# Designing a minibinder against a Papilio odorant-binding protein

The target was general odorant-binding protein 83a-like from the swallowtail genus Papilio, or possibly one domain of it. Its site was a stretch of short helices and loops where hydrophobic side chains sat among charged ones. The starting binder had 87 residues and met this surface with two helices.

Target sequence: MQISAILICLLVIQGSQVHATFKRGILECVEESKVSPQLVLQVTSGNWDVREDYRLKVWALCLLLKAKMMSKDGVFHLDVALTGVPENERRTVDKAIDDCLYKTIHKPEETAWHFLRCYHKNHPKYSFL

Starting binder sequence: NRELLRFFEEQFRRIFERMGSVIDIAEESEEKYERYEQAYKDQGDPEAAQKQARAIDEMRERARQRLAQLLLQLLQLLLLFFLVFFQ

Computed backbone of the complex, before any changes:
Amino acid sequence: MQISAILICLLVIQGSQVHATFKRGILECVEESKVSPQLVLQVTSGNWDVREDYRLKVWALCLLLKAKMMSKDGVFHLDVALTGVPENERRTVDKAIDDCLYKTIHKPEETAWHFLRCYHKNHPKYSFL
Amino acid sequence: NRELLRFFEEQFRRIFERMGSVIDIAEESEEKYERYEQAYKDQGDPEAAQKQARAIDEMRERARQRLAQLLLQLLQLLLLFFLVFFQ
Repeated sequence: MQISAILICLLVIQGSQVHATFKRGILECVEESKVSPQLVLQVTSGNWDVREDYRLKVWALCLLLKAKMMSKDGVFHLDVALTGVPENERRTVDKAIDDCLYKTIHKPEETAWHFLRCYHKNHPKYSFL
Repeated sequence: NRELLRFFEEQFRRIFERMGSVIDIAEESEEKYERYEQAYKDQGDPEAAQKQARAIDEMRERARQRLAQLLLQLLQLLLLFFLVFFQ
């Protein structure tokens, strides 16, 4: 019996990496956006009622871009976002995302920040962060 | 033995569940993307509608690629299963 061949095959079959990409992106996107690290610390600690800051919106777009959940043009990739969600949560998360997406034209960073803030202020059972 | 057979059974089940999820997510997403595209057309913004239509095509391509990856994993799992039990 070749247990090592089975283990190699299992390395090819891996779980979702959307959550890990988000966490790694938090600091990378602070550098790219030039946002205050203190502002990001408040947001990641659960305070989504911080002052409006353009760089914080750029930070939000950077996170979604790295996770491939949004294009540079601000088009949300619903299929990518739902792929990492457990099946029994998928419809709830789908609705929460849809409720937090603009249905009119906005700048990509505005769409990204609105989505991220709106989704997480609703205290979803499934969190991207 | 029985434990090894149960392991393969679980891996096959997981692959088929993932394939079903890819199909379901793609169908639900396509319906919403089409609704968003129509909303942009109704607002008189053909450039935004075109970007949304391209997003539909890109989503379909991602779904095809994911299904192809899962089919490859299924083939690899089948070959490994036969090597273990029919050597």

The structures and binding effects described here came from a prediction model, so they are plausible estimates rather than measurements. Each design was made from, and compared with, the best one so far, called the working design. Mutations always refer to the binder.

## The middle of helix 1 and the contacts around I105 of the target

The first design was K32->E, in helix 1, where the lysine packed against target L78 and formed a salt bridge with target D94. Predicted affinity was far lower, and the model found no reliable way to place the binder. Reversing the charge probably turned attraction to D94 into repulsion.

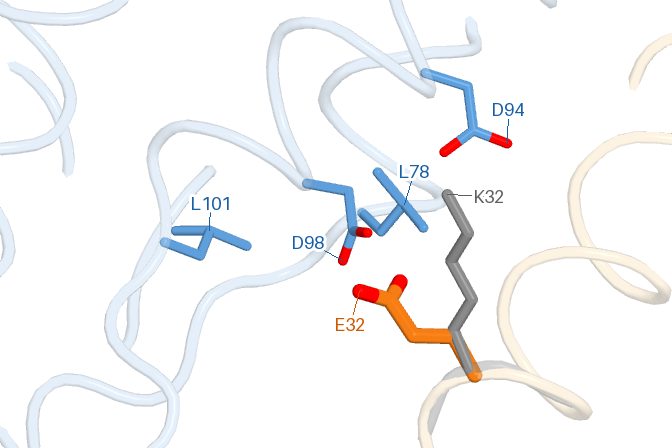
K32->E, laid onto the earlier design's pose near target L78, D94, D98 and L101, with the old side chain gray, the new one orange and target residues blue. Throughout, dashed lines are the polar contacts of just the one model drawn; some don't hold up in repeat predictions, and the text doesn't count them.

A48->T enlarged a helix 2 alanine that rested on target I105. It was predicted to be harmless but brought no gain, and was not kept. The threonine only grazed I105, while binder Y40 traded its contact with I105 for one with target K103. This edge seemed to tolerate a little rearrangement.

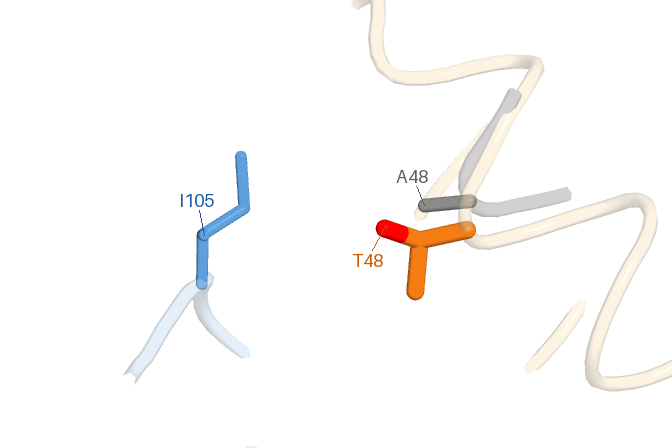
A48->T beside target I105.

I25->M changed a helix 1 residue nestled against target D79, L82 and R90. The design came out far behind in the prediction, with no dependable binding position. Methionine is also hydrophobic but is longer and more flexible, so the compact, branched shape of isoleucine may have mattered.

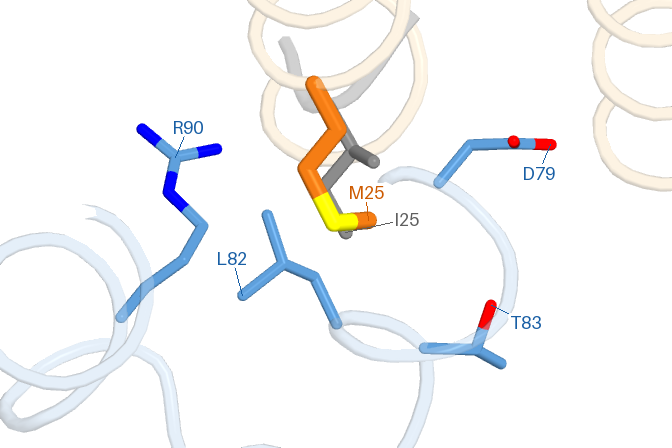
I25->M with target D79, L82, T83 and R90.

Y40->F + M59->V altered both helices. Y40 lay against target T104 and I105, and M59, in helix 2, against target D79. The pair was predicted to strengthen binding and became the working design. F40 packed on target T104 and H106, V59 still met D79, and binder K51 reached target V75. Binder Y33 lost its hydrogen bond to D79, and binder Y36 its packing on target K103. Removing the hydroxyl may have let the ring settle better, but neither mutation was tested alone.

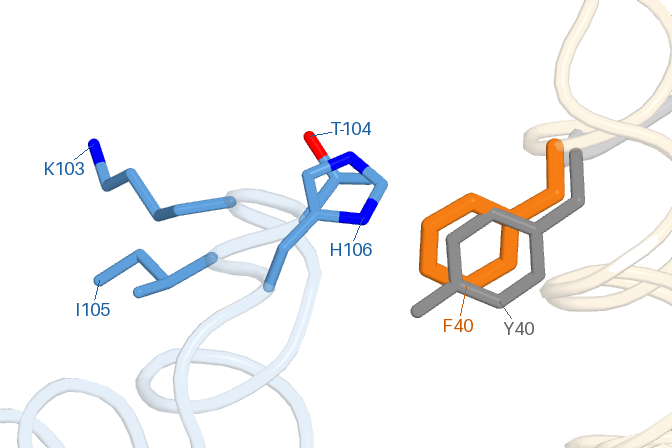
Y40->F with target K103, T104, I105 and H106.

## The face around L78 and D94 of the target

K32->R kept the positive charge of a lysine that now packed on target L78 and D98, paired with D94 and hydrogen-bonded to the D94 backbone. It was inferior by the score. Arginine preserved the packing and salt bridge but not the backbone bond, which may have been the cost in these surroundings.

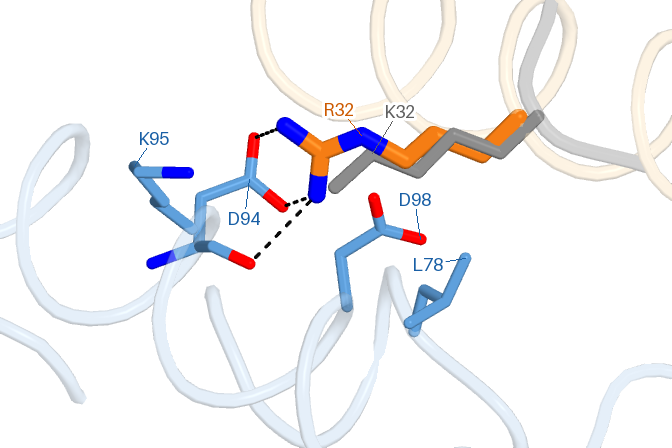
K32->R with target L78, D94, K95 and D98.

In S29->T + F40->Y, the helix 1 serine had touched target L78 and hydrogen-bonded to the backbone of D79, while F40 had lain on target T104 and H106. Predicted affinity was lower. T29 packed on L78 and D79 without the hydrogen bond, and Y40 merely brushed target K103. The binder shifted, bringing its L80 onto target I3 but losing the links from its K32 and R35 to target D98 and from its Y33 to L78. Either mutation could have started that movement.

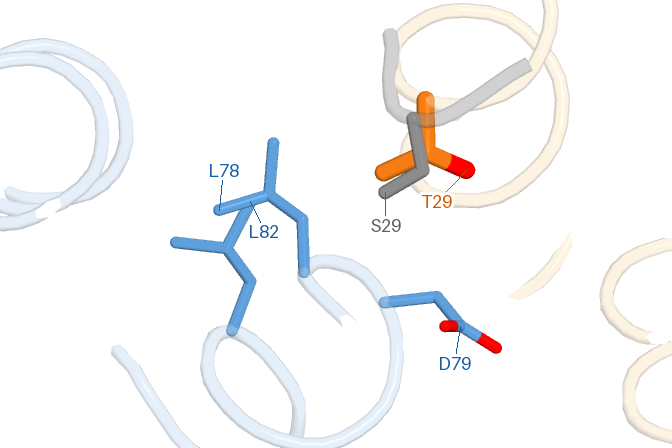
S29->T with target L78, D79 and L82.

K32->Y + R62->N replaced the lysine facing target L78, D94 and D98, along with a helix 2 arginine that paired with target D79 and touched V80. The prediction put it far behind and gave no trustworthy placement. Both mutations removed a positive partner for a target aspartate, a likely reason, though their shares could not be separated.

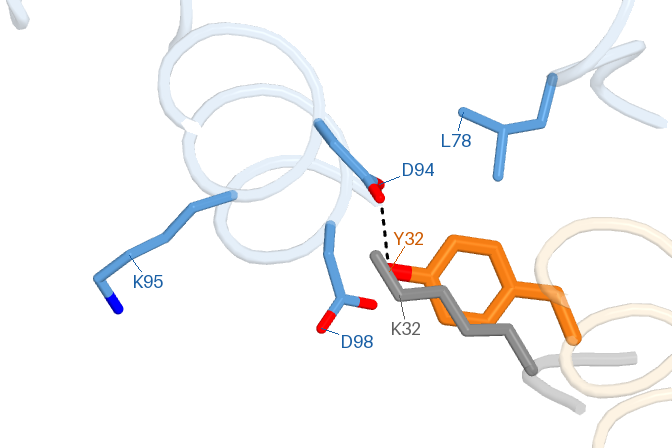
K32->Y with target L78, D94, K95 and D98.

S21->N + K32->Y combined the same lysine replacement with a change to a helix 1 serine hydrogen-bonded to target R90. This was predicted to weaken binding greatly, and the binder's position was again unresolved. The shared tyrosine, bulky and uncharged, was the natural suspect, but it was never tried by itself.

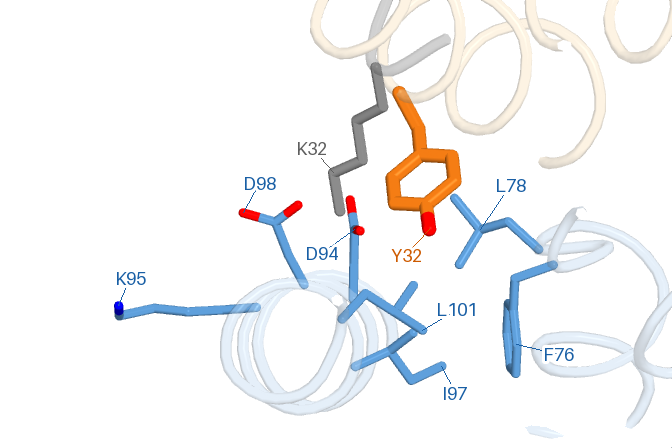
K32->Y with target F76, L78, D94, K95, I97, D98 and L101.

## The end of helix 2 and the aromatic side of helix 1

L83->A trimmed a leucine near the end of helix 2 that had no lasting contact with the target. Predicted affinity stayed about level, and the working design stood. The alanine made no contact either, so this position probably contributed little.

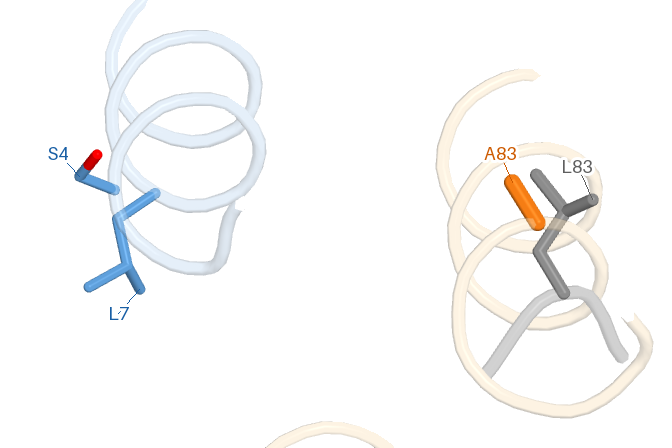
L83->A near target S4 and L7.

F40->V + L83->I changed that leucine together with the ring lying on target T104 and H106. The result was far inferior by the score. I83 remained out of contact, and V40 scarcely reached target K103. Binder Y36 regained K103, but binder R35 lost its salt bridge to target D98 and binder K51 left target V75. Since position 83 had tolerated alanine, the likelier cause was a valine too short to replace the ring.

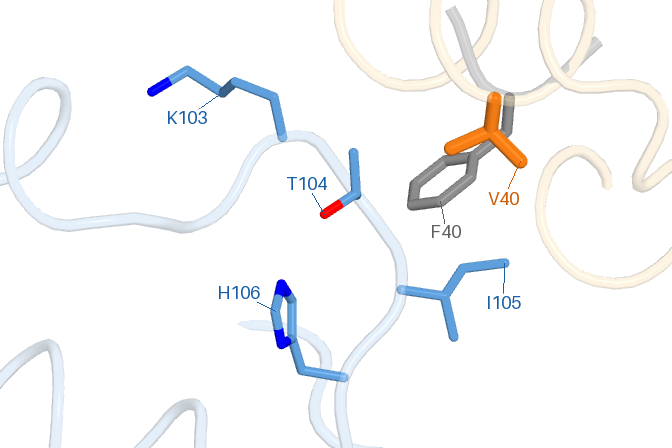
F40->V with target K103, T104, I105 and H106.

Y33->I + Q43->E changed two helix 1 residues. Y33 packed on target L78 and hydrogen-bonded to the backbones of F76 and L78, whereas Q43 only skimmed target T104. The pair was predicted to be very harmful. Neither replacement held a contact, and although binder S29 gained packing on target D79, the links from binder R35 and K51 disappeared again. Isoleucine has neither tyrosine's reach nor its hydroxyl, which plausibly explained much of the loss.

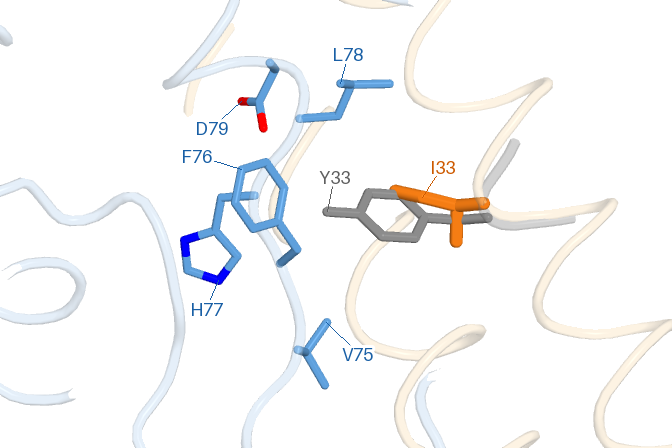
Y33->I with target V75, F76, H77, L78 and D79.

S29->K + Q76->H replaced the serine tucked against target L78 and the D79 backbone, and a helix 2 glutamine that grazed target L11. Predicted affinity fell sharply, and no convincing complex emerged. A long lysine may not have fitted the serine's space, though a histidine effect was not excluded.

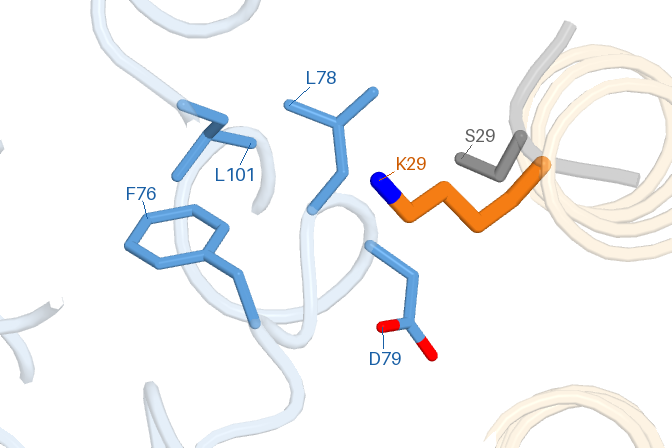
S29->K with target F76, L78, D79 and L101.

## The charged patch from R90 to D98 of the target

D24->S + Y36->I acted on two polar contacts of helix 1: the salt bridge from D24 to target R90 and the hydrogen bond from Y36 to target D98. The design finished far behind in the prediction, without a reliable placement. Serine lacks the charge and isoleucine the hydroxyl, so either loss could have been responsible.

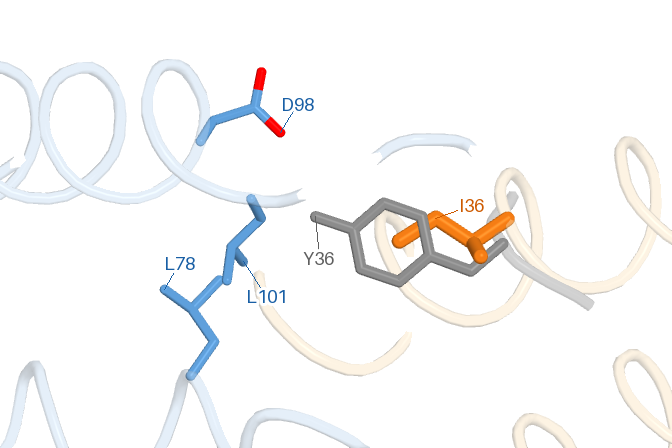
Y36->I with target L78, D98 and L101.

D24->E + Q38->K lengthened the acid paired with target R90 and changed a helix 1 glutamine that had no stable target contact. The combination was predicted to be neutral and was left aside. E24 kept the salt bridge, though it lay near the like-charged target E87, and K38 found no partner. Keeping the negative charge was apparently enough.

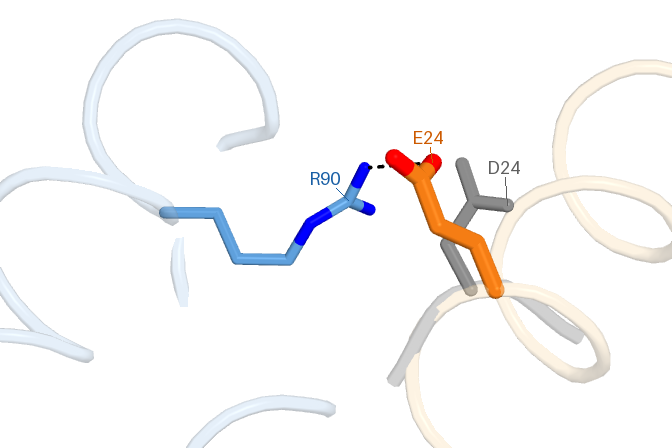
D24->E beside target R90.

E28->I + K32->R changed neighbors one turn apart in helix 1. E28 sat close to the similarly charged target D94, and K32 held target L78, D94 and D98. Predicted affinity was higher, and this became the working design. I28 packed against target L82, R90, R91 and D94, while R32 formed salt bridges with both D94 and D98. Binder E31 also paired with R91, and binder Y36 returned to target K103.

Because K32->R alone had been inferior by the score, the gain probably depended on I28, by itself or in cooperation with the arginine. Isoleucine removed a likely repulsion and offered a nonpolar surface to L82 and the hydrocarbon stems of the target's arginines.

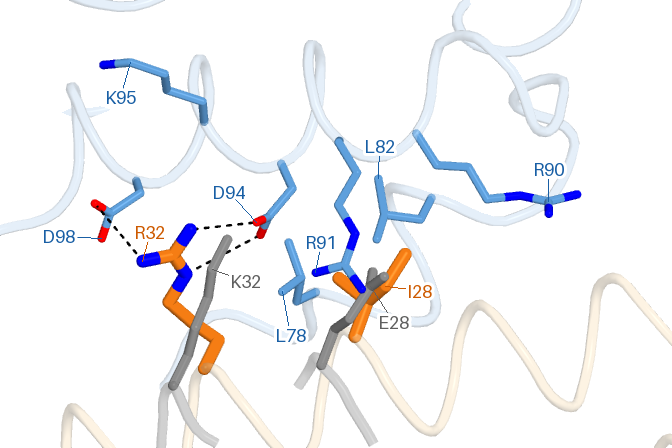
E28->I + K32->R with target L78, L82, R90, R91, D94, K95 and D98.

## The margins of the site and the D79 backbone of the target

R35->Q replaced a helix 1 arginine that had once paired with target D98 but no longer held any steady contact. It was predicted to be helpful and was carried forward. Q35 made no contact either, although binder R32 gained packing on target D94. The contacts did not clearly explain the improvement.

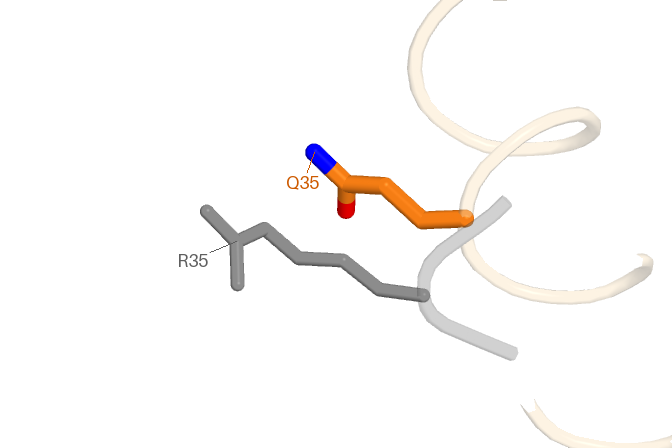
R35->Q, with no target residue near enough to be drawn.

R18->N + R66->H removed an arginine from each helix, neither in regular contact with the target. The score was essentially unchanged, and the pair was not adopted. The replacements also stayed clear of the target, suggesting that these charges mattered little.

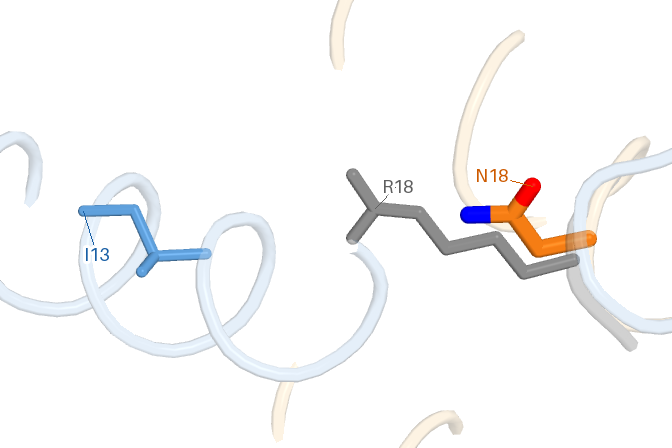
R18->N near target I13.

S29->T + Q76->L changed the serine bonded to the backbone of target D79 and a glutamine that by then had no lasting contact. It came out about even in the prediction and was not kept. T29 retained the hydrogen bond and packed on target L78 and D79, while binder Y33 lost its packing on L78. Binder L76 found no partner. Threonine could apparently fit here, with new packing perhaps offsetting what was lost.

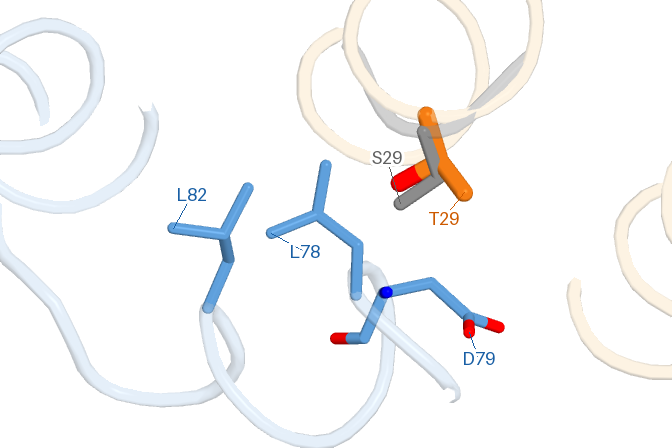
S29->T with target L78, D79 and L82.

## What the predictions favored at this site

The best design carried E28->I + K32->R + R35->Q + Y40->F + M59->V. It was far superior to the start by the score, and its interface was predicted with confidence.

Final binder sequence: NRELLRFFEEQFRRIFERMGSVIDIAEISEERYEQYEQAFKDQGDPEAAQKQARAIDEVRERARQRLAQLLLQLLQLLLLFFLVFFQ

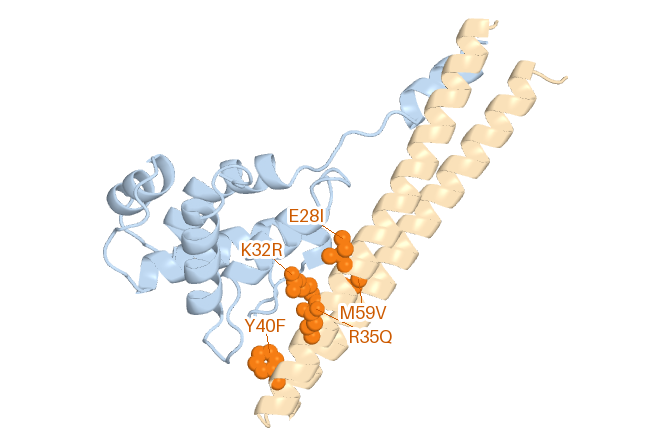
The whole final complex, with the target pale blue, the binder pale orange and side chains that differ from the start as orange spheres.

Helix 1 carried most of the interface. The predictions favored branched hydrophobic residues at binder positions 25 and 28, against target L82 and R90, and a positive residue at 32 facing target D94 and D98. Arginine there came out ahead only alongside I28. Position 29 appeared to need a small hydroxyl-bearing residue for the backbone of target D79.

The favored designs also kept aromatic residues on the binder: Y33 for the backbones of target F76 and L78, Y36 for target D98, and F40 against target K103 to I105. Around them, binder S21 and an acid at 24 met target R90, binder E31 met target R91, and binder R62 met target D79. Many of these preferences rested on paired mutations and remained inferences.

The predictions argued against acids at binder positions 28 and 32, methionine at 25, a long side chain at 29, tyrosine at 32, and small aliphatic replacements for the rings at 33, 36 and 40.